# Fitting a nanobody to a greasy, charged patch on a GIY-YIG nuclease family protein

The target is a GIY-YIG nuclease family protein from Bacteroidota, and the binder is a nanobody, a single antibody domain that makes contact mostly through three loops, CDR1 to CDR3. GIY-YIG domains are best known for cutting DNA.

Target sequence: MKGGYVYIMTNKLNTTLYTGVTSNIMKRVLQHKKGVFPESFTDQYLCHKLIWSKFVPTIEGAIAEEKRIKQWRRAWKEELIAKEYPEWKDLSDGWYHERDFE

Starting nanobody sequence: EVQLVESGGGLVQAGGSLRLSCAASGSIYESLSQRWYRQAPGKQRELVASITFDDDIYYVDSVKGRFTISRDNAENTLYLQMNSLKPEDTAVYYCWDLPGGRRLKEYWGQGTQVTVSS

Predicted structure:
């Protein structure tokens, strides 16, 4: 049974956080970067950096985890990110070939 | 820590075939994406073929119909079957792997030389 990823996207300056869930993290992050969700939160705020993720062995578990984290205060999400990825670098850096954006 | 080891390169006459293998060790997670790149002397490294965990496959035009990317998840091994080889295919071939799971970090193999003589 496939799992899922709970993830957090942010903008270049790390001022806006978006929490999501997906069974295909590479495809979903590429979709955010290409702006394929017009008028979405991530498109409006240019949330194109993946700054946190967690693999959950079942998709049902990932959805539950995403719902729980989505309701956290921003400060709690920032603490989570800083603990695991203190440089706030885009975790997806290096994943894509330039053709993926065409 | 993940390590990727390519094998199967060598010297072959034009029109011949080679099968490259890339064995992955150190990861228990499915790969999200796997690729073959090549780099000829004095040229930029180029993508040759890719396969995603859901079997979305891409080939650069110059190898379509001649090369086949495949994988064996039980053996943690990526393959590139190269048929109808041409001198222009001469390059160092590198495998690339993005394992799933916690780190989500890509890895590169050290490369295997393929030389196609005319």
């Amino acid at each position: 049974m496939k799992g899922g990823y709970v993830y957090i996207m942010t903008n270049k300056l790390n001022t806006t956080l978006y929490t999501g869930v997906t069974s295909n993290i590479m495809k979903r992050v590429l979709q955010h970067k290409k702006g394929v969700f017009p008028e979405s939160f991530t498109d409006q705020y240019l949330c194109h950096k993946l700054i946190w993720s967690k693999f959950v062995p079942t998709i049902e578990g990932a959805i539950a985890e995403e719902k729980r984290i989505k309701q956290w205060r921003r400060a709690w999400k920032e603490e989570l990110i800083a603990k695991e990825y203190p440089e706030w670098k885009d975790l997806s850096d290096g994943w894509y070939h330039e053709r993926d954006f065409e | 820590e993940v390590q990727l080891v390519e094998s199967g390169g060598g010297l072959v006459q034009a029109g011949g075939s080679l099968r490259l293998s890339c064995a992955a060790s150190g990861s228990i997670y499915e790969s999200l994406s796997q690729r073959w790149y090549r780099q000829a002397p004095g040229k930029q490294r180029e993508l040759v073929a890719s396969i995603t965990f859901d079997d979305d496959i891409y080939y650069v035009d110059s190898v379509k119909g001649r090369f086949t990317i495949s994988r064996d998840n039980a053996e943690n091994t990526l393959y590139l079957q190269m048929n109808s080889l041409k001198p222009e295919d001469t390059a160092v071939y590198y495998c690339w792997d993005l394992p799933g799971g916690r780190r989500l970090k890509e890895y590169w193999g050290q490369g295997t030389q393929v030389t196609v003589s005319s």

Residues are numbered sequentially along each chain, not by an antibody scheme.

The site poses a mixed chemical problem. Target residues Met1, Tyr5, Ile25, Met26, Phe55, Tyr85 and Trp95 offer greasy or aromatic surface that a binder can shield from water. Among them sit charges of both signs, including Lys27, Lys54, Arg99 and Asp100, and strands and loops whose backbone can hydrogen-bond. A binder has to cover the first kind of surface without leaving the second unsatisfied.

Every structure, contact and binding effect below comes from a model's calculation, not from an experiment, so whether any of these designs really binds is unknown.

## Leu104→Ile

This edit changes a CDR3 residue of the binder from one greasy side chain to another of equal size. It is computed to be favorable, and the edited design becomes the current lead. Leu104 rests against the target's Tyr5 and Trp95, and its backbone hydrogen-bonds to Trp95; Ile104 does all of this too. The binder's Tyr37 also gains contact with His97. Since the local contacts match, the different branching of isoleucine may simply fit better.

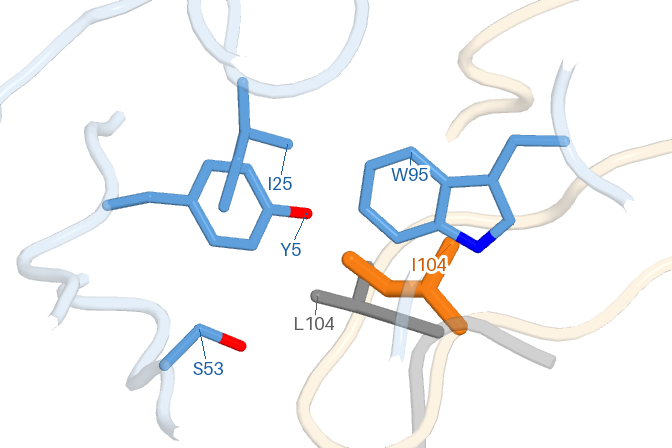
Leu104→Ile beside target residues Tyr5, Ile25, Ser53 and Trp95, with the old side chain gray, the new one orange and the target's residues blue. In every panel, a dashed line is a polar contact in that particular model; the text follows the consensus of the predictions, so the two can differ.

## Arg102→Asp

Also in CDR3, this edit swaps a long basic side chain for a short acidic one. The modelled interaction gets stronger, and the design with both Ile104 and Asp102 is now the current lead. Arg102 forms a salt bridge with the target's Glu84. Asp102 gives that up, and its side chain hydrogen-bonds to the backbone of Phe55 instead. A short polar group probably suits this stretch of exposed backbone better, even though Tyr37 loses its contact with His97.

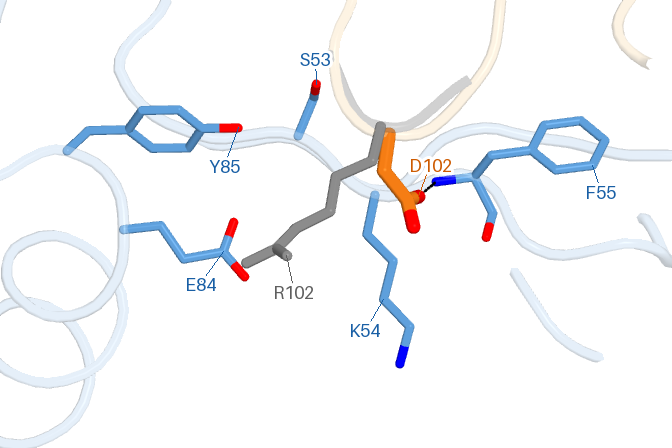
Arg102→Asp beside target residues Ser53, Lys54, Phe55, Glu84 and Tyr85.

## Ile104→Leu

This edit puts the original leucine back at position 104, now alongside Asp102. Predicted affinity is lower, so the current lead keeps Ile104. Leu104 still meets Tyr5 and Trp95, keeps the backbone hydrogen bond and even reaches Ile25. Elsewhere, the binder's Asp54 loses its salt bridge with the target's Lys27, which may be part of the cost. The result agrees with the earlier preference for isoleucine here.

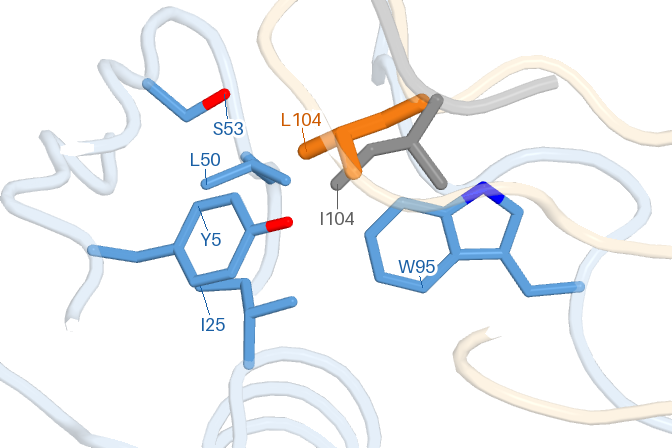
Ile104→Leu beside target residues Tyr5, Ile25, Leu50, Ser53 and Trp95.

## Phe53→Tyr

In CDR2, this edit adds a hydroxyl group to an aromatic ring. Predicted affinity is essentially unchanged, and the current lead stays. Phe53 lies against the target's Met1, whereas Tyr53 makes only light contact with Lys2, Ser23 and Asn24. Tyr37 regains His97. The ring at 53 seems to sit where the surface is forgiving, so exchanging a greasy contact for a few weak ones costs little in the model.

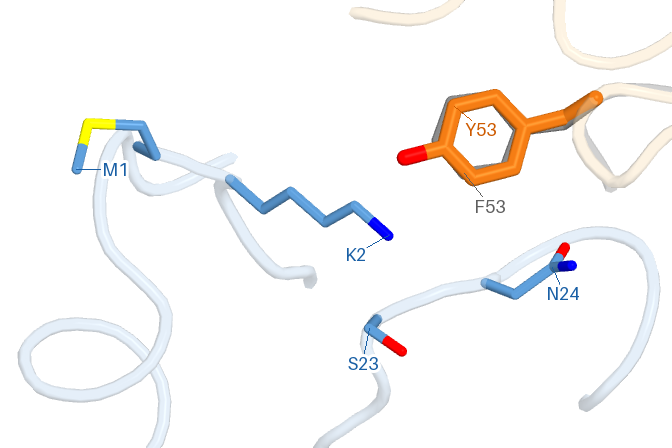
Phe53→Tyr beside target residues Met1, Lys2, Ser23 and Asn24.

## Glu106→Ala

This edit trims an acidic CDR3 side chain down to a methyl group. The computed effect is neutral, so the current lead is retained. Glu106 rests against the target's Gly94, and Ala106 only grazes it. The glutamate has no charged partner in the modelled interface, which probably explains why its charge isn't missed.

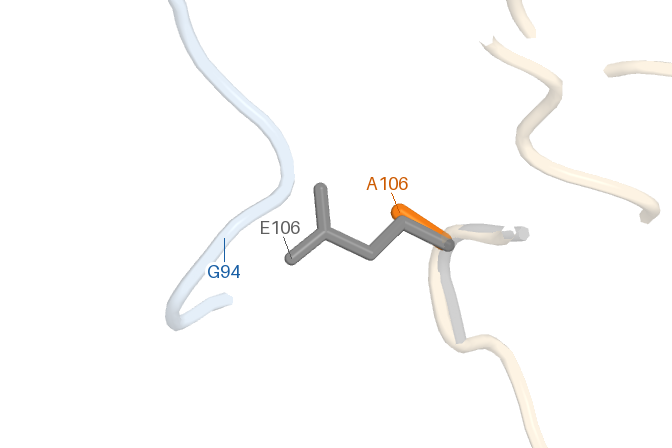
Glu106→Ala beside target residue Gly94.

## Trp96→Tyr

Here a large CDR3 aromatic is replaced by a smaller one that carries a hydroxyl. The edit is computed to be strongly unfavorable, and the current lead stands. Trp96 lies against the target's Trp95, one aromatic on another. The model can't place the tyrosine variant dependably, so its new contacts can't be read. A plausible reason is that tyrosine covers less greasy surface; being aromatic isn't enough by itself.

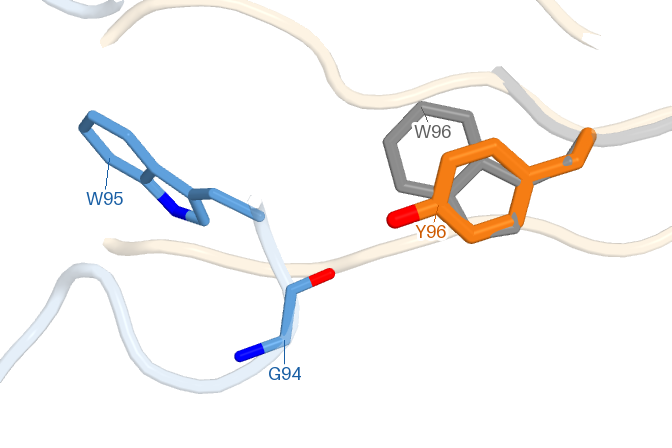
Trp96→Tyr, laid onto the earlier design's pose, beside target residues Gly94 and Trp95.

## Arg103→Met

This CDR3 edit exchanges a charged side chain for a long, uncharged, greasy one. The modelled interaction is about as strong as before, and the current lead doesn't change. Arg103 lies along the target's Tyr85, while Met103 touches it only lightly. Arg103 makes no salt bridge in the model, so losing its charge probably removes little.

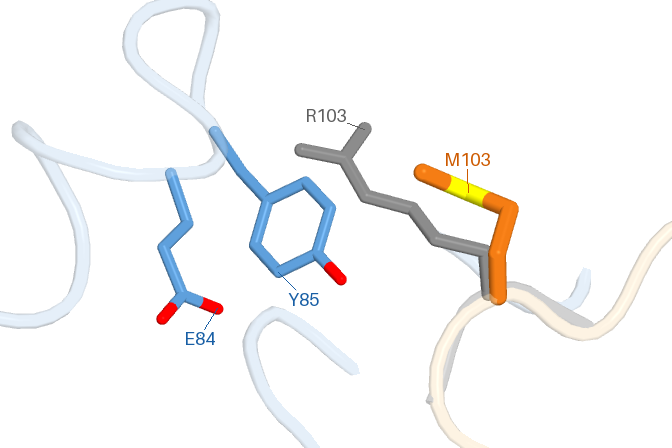
Arg103→Met beside target residues Glu84 and Tyr85.

## Gly101→Ala

This edit adds a single methyl group to a CDR3 glycine. Predicted affinity falls sharply, and the current lead keeps Gly101. The contacts don't explain the size of the drop: the backbone hydrogen bond from residue 101 to the target's Tyr5 survives, and Phe53 gains contact with Asn24. Glycine is the smallest and most flexible residue, so the loop may have no room for even a methyl group, but that remains a guess.

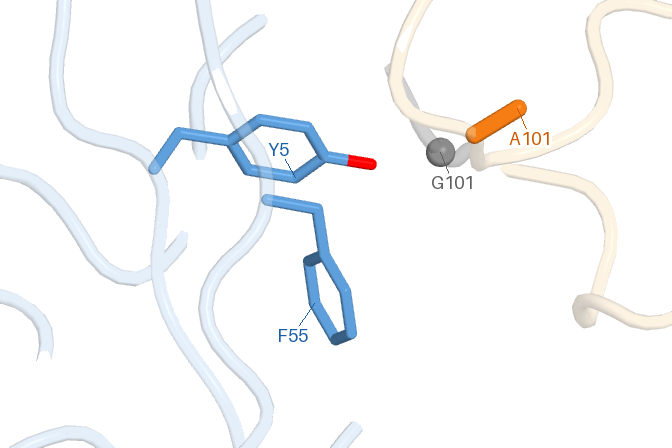
Gly101→Ala beside target residues Tyr5 and Phe55.

## Asp102→Val

Position 102 in CDR3 now goes from acidic to greasy. The edit is computed to be unfavorable, so Asp102 remains in the current lead. The aspartate side chain's hydrogen bond to the backbone of Phe55 disappears, because valine has no group that can make one, and Val102 only brushes Tyr85. Tyr37 gains His97, but that doesn't make up the difference. The loss of the hydrogen bond is the likeliest reason.

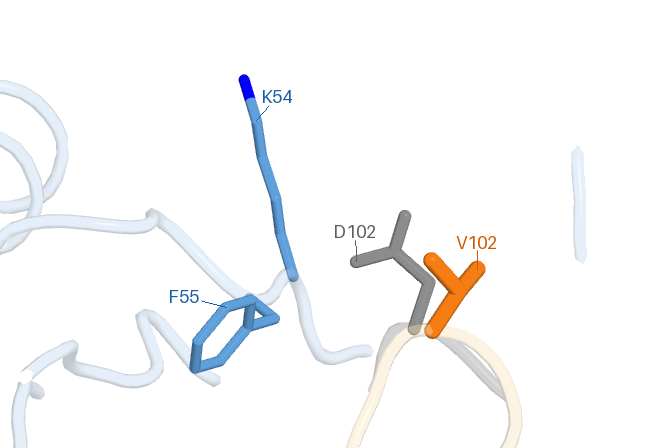
Asp102→Val beside target residues Lys54 and Phe55.

## Leu98→Phe

This edit puts an aromatic ring in place of a greasy CDR3 side chain. The modelled interaction becomes much weaker, and the current lead is kept. Phe98 still covers the target's Met26 and Trp95, just as Leu98 does. The damage shows up around it: Trp96 loses Trp95, Asp102 loses its hydrogen bond to Phe55, and Ile104 loses its backbone hydrogen bond to Trp95. The larger ring probably pushes the loop out of its place.

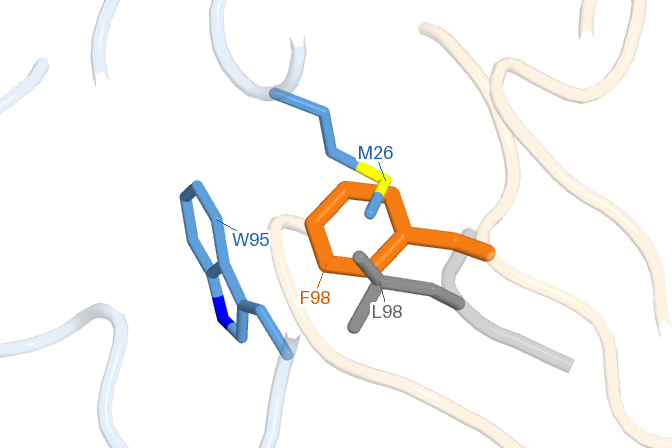
Leu98→Phe beside target residues Met26 and Trp95.

## Arg35→Leu

In CDR1, this edit replaces a basic side chain with a greasy one. Predicted affinity is far lower, and Arg35 stays in the current lead. Arg35 does three jobs: a salt bridge with the target's Asp100, a side-chain hydrogen bond to the backbone of Trp95, and contact with His97. The leucine variant has no dependable modelled pose. Leucine can supply neither the charge nor the hydrogen bond, which fits a large loss.

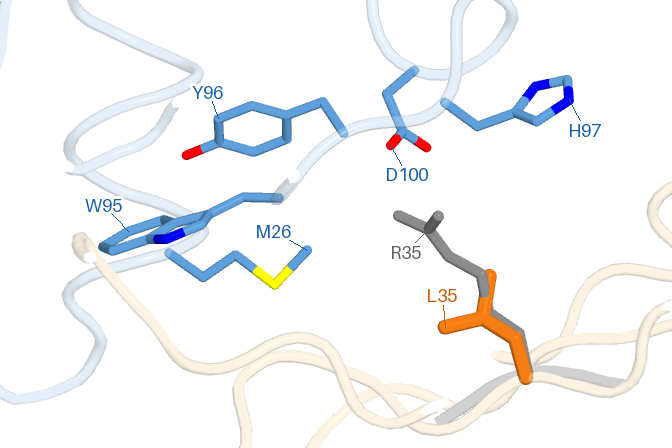
Arg35→Leu, laid onto the earlier design's pose, beside target residues Met26, Trp95, Tyr96, His97 and Asp100.

## Tyr58→Trp

This CDR2 edit trades one aromatic side chain for a larger one. It comes out level with the current lead, which is left as it is. Both Tyr58 and Trp58 lie against the target's Arg99, and Tyr37 gains contact with His97. A flat aromatic face over the arginine may be what counts here, more than its exact size.

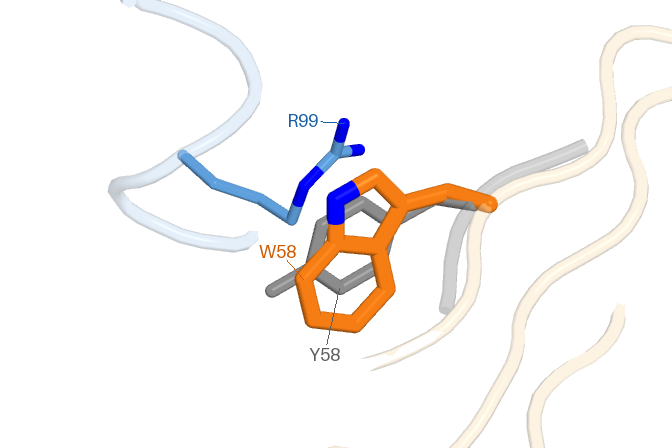
Tyr58→Trp beside target residue Arg99.

## Gly100→Arg

This edit places a long, charged side chain where CDR3 has none. It is computed to be unfavorable, and the current lead keeps Gly100. Gly100 only skims Tyr5, while Arg100 reaches Met1, Tyr5 and Phe55 and hydrogen-bonds to the backbone of Lys2. Asp102 also gains a backbone hydrogen bond to Ser53. Against these gains, the binder's Tyr29 loses its contact with Phe55, so the bulky arginine may be crowding out a neighbor.

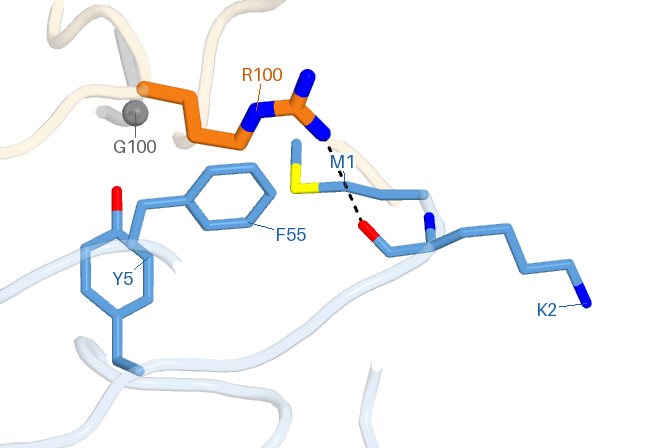
Gly100→Arg beside target residues Met1, Lys2, Tyr5 and Phe55.

## Arg35→His

Arg35 in CDR1 now gives way to a shorter, ring-shaped side chain that is at most partly charged. Predicted affinity drops by a large margin, and the current lead is unchanged. As with leucine, the model finds no reliable placement, so only the old contacts can be discussed: Asp100, the backbone of Trp95, and His97. Histidine is probably too short and too weakly basic to stand in for arginine.

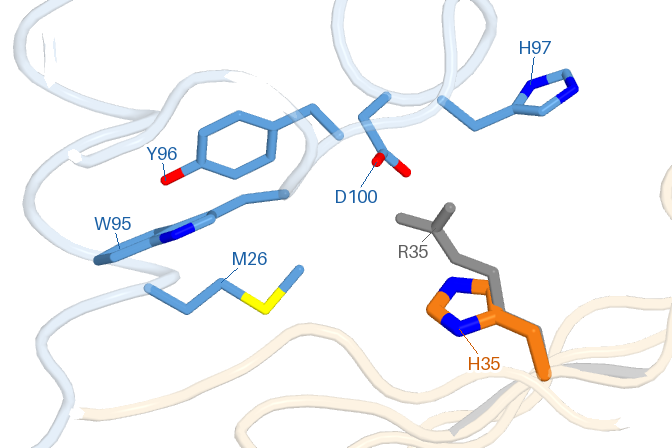
Arg35→His, laid onto the earlier design's pose, beside target residues Met26, Trp95, Tyr96, His97 and Asp100.

## Ile104→Asn

This edit turns the greasy CDR3 residue at 104 into a polar one. The modelled interaction is much weaker, so Ile104 remains in the current lead. Ile104 sits against Tyr5 and Trp95, and the asparagine variant can't be placed with confidence. Burying a polar amide against greasy neighbors is usually costly, which probably accounts for the result.

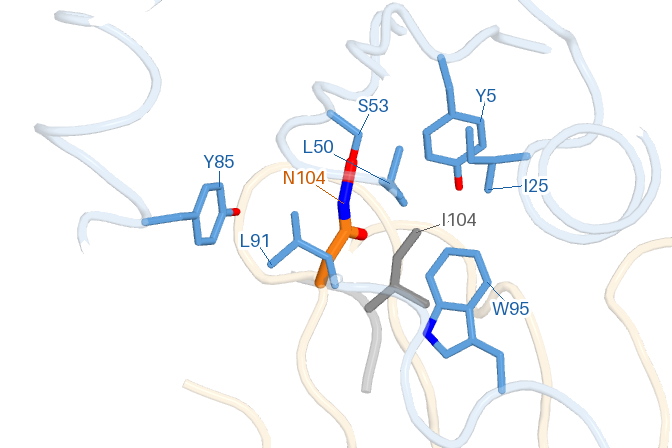
Ile104→Asn beside target residues Tyr5, Ile25, Leu50, Ser53, Tyr85, Leu91 and Trp95.

## Leu32→Ser

In CDR1, this edit replaces a greasy side chain with a small polar one. It is computed to be highly unfavorable, and the current lead holds. Leu32 covers the target's Ile25 and Met26. The serine variant yields no trustworthy pose, and serine has too little greasy surface to do the same work, a likely cause of the loss.

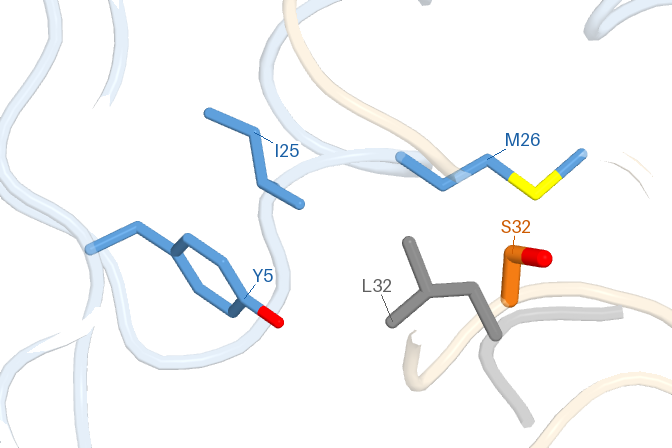
Leu32→Ser, laid onto the earlier design's pose, beside target residues Tyr5, Ile25 and Met26.

## Tyr58→Glu

Position 58 in CDR2 goes from aromatic to acidic. Predicted affinity is lower, and the current lead retains Tyr58. Glu58 does form a salt bridge with the target's Arg99, and Tyr37, Phe53 and Tyr59 all gain contacts. But Glu58 also sits near Asp100, which is negative as well. That repulsion, together with the lost aromatic surface, may outweigh the salt bridge.

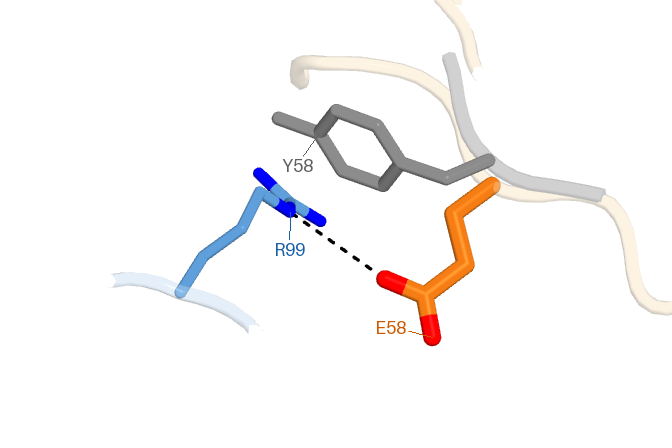
Tyr58→Glu beside target residue Arg99.

## Ser33→Arg

This edit puts a long basic side chain in place of a small CDR1 residue. The modelled interaction weakens greatly, and the current lead keeps Ser33. Arg33 still touches Met26, forms a salt bridge with Asp100 and hydrogen-bonds to the backbone of Trp95. However, Arg35 loses its own salt bridge with Asp100, Leu98 loses Met26, and Ile104 loses its backbone hydrogen bond. The newcomer seems to compete with Arg35 for the same partner and disturb the rest.

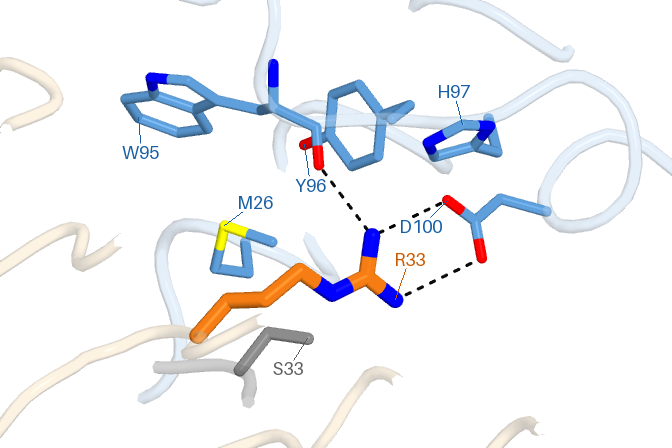
Ser33→Arg beside target residues Met26, Trp95, Tyr96, His97 and Asp100.

## Arg35→Lys

This edit keeps the positive charge at position 35 in CDR1 but changes the group that carries it. It is computed to be unfavorable, so Arg35 stays. Lys35 makes only faint contact with Trp95, Tyr96, His97 and Asp100, without the salt bridge or the hydrogen bond, though Tyr37 gains His97. The loss is smaller than with leucine or histidine, so charge probably helps but can't replace arginine's wider hydrogen-bonding group.

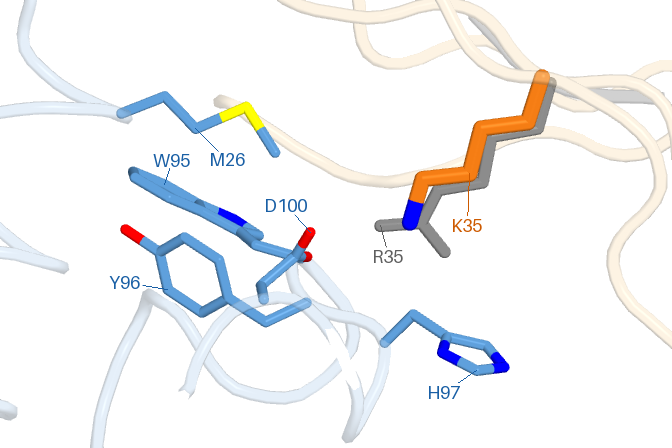
Arg35→Lys beside target residues Met26, Trp95, Tyr96, His97 and Asp100.

## The best design

The overall best is the starting nanobody with Arg102→Asp and Leu104→Ile. Its predicted affinity is far higher than the start's, and its modelled interface is confident.

Final nanobody sequence: EVQLVESGGGLVQAGGSLRLSCAASGSIYESLSQRWYRQAPGKQRELVASITFDDDIYYVDSVKGRFTISRDNAENTLYLQMNSLKPEDTAVYYCWDLPGGDRIKEYWGQGTQVTVSS

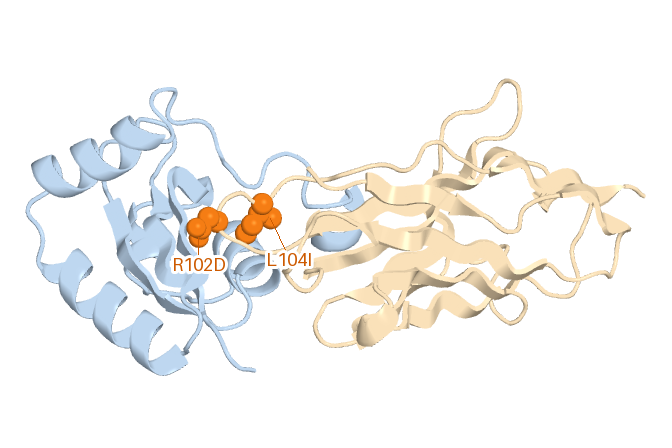
The whole final complex, with the target pale blue, the binder pale orange and the side chains that differ from the start as orange spheres.

## What this target wants from a binder

The predictions favor a greasy core from CDR1 and CDR3. Position 32 needs a greasy side chain over Ile25 and Met26, and 96 needs tryptophan against Trp95. Position 98 favors leucine over the bulkier phenylalanine. At 104, isoleucine is preferred, leucine is somewhat worse and polar asparagine is much worse.

Around that core, polar groups need to match their partners. Position 35 calls for arginine, facing Asp100 and the backbone of Trp95; lysine is a poor substitute, and leucine and histidine are worse. Position 102 favors a short acidic side chain that can hydrogen-bond to the backbone of Phe55, over either arginine or valine. Position 58 wants an aromatic over Arg99, with tyrosine and tryptophan equally good, and not an acid close to Asp100.

Some positions favor staying small. Glycine is preferred at 100 and 101, although the contacts leave the reason at 101 open, and serine at 33 is far better than arginine. By contrast, the single changes tried at 53, 103 and 106 make little predicted difference, so those positions look more tolerant. The broader caution is that a new contact isn't a gain in itself: Arg33, Glu58 and Arg100 all make new ones, yet each design is predicted to bind less well.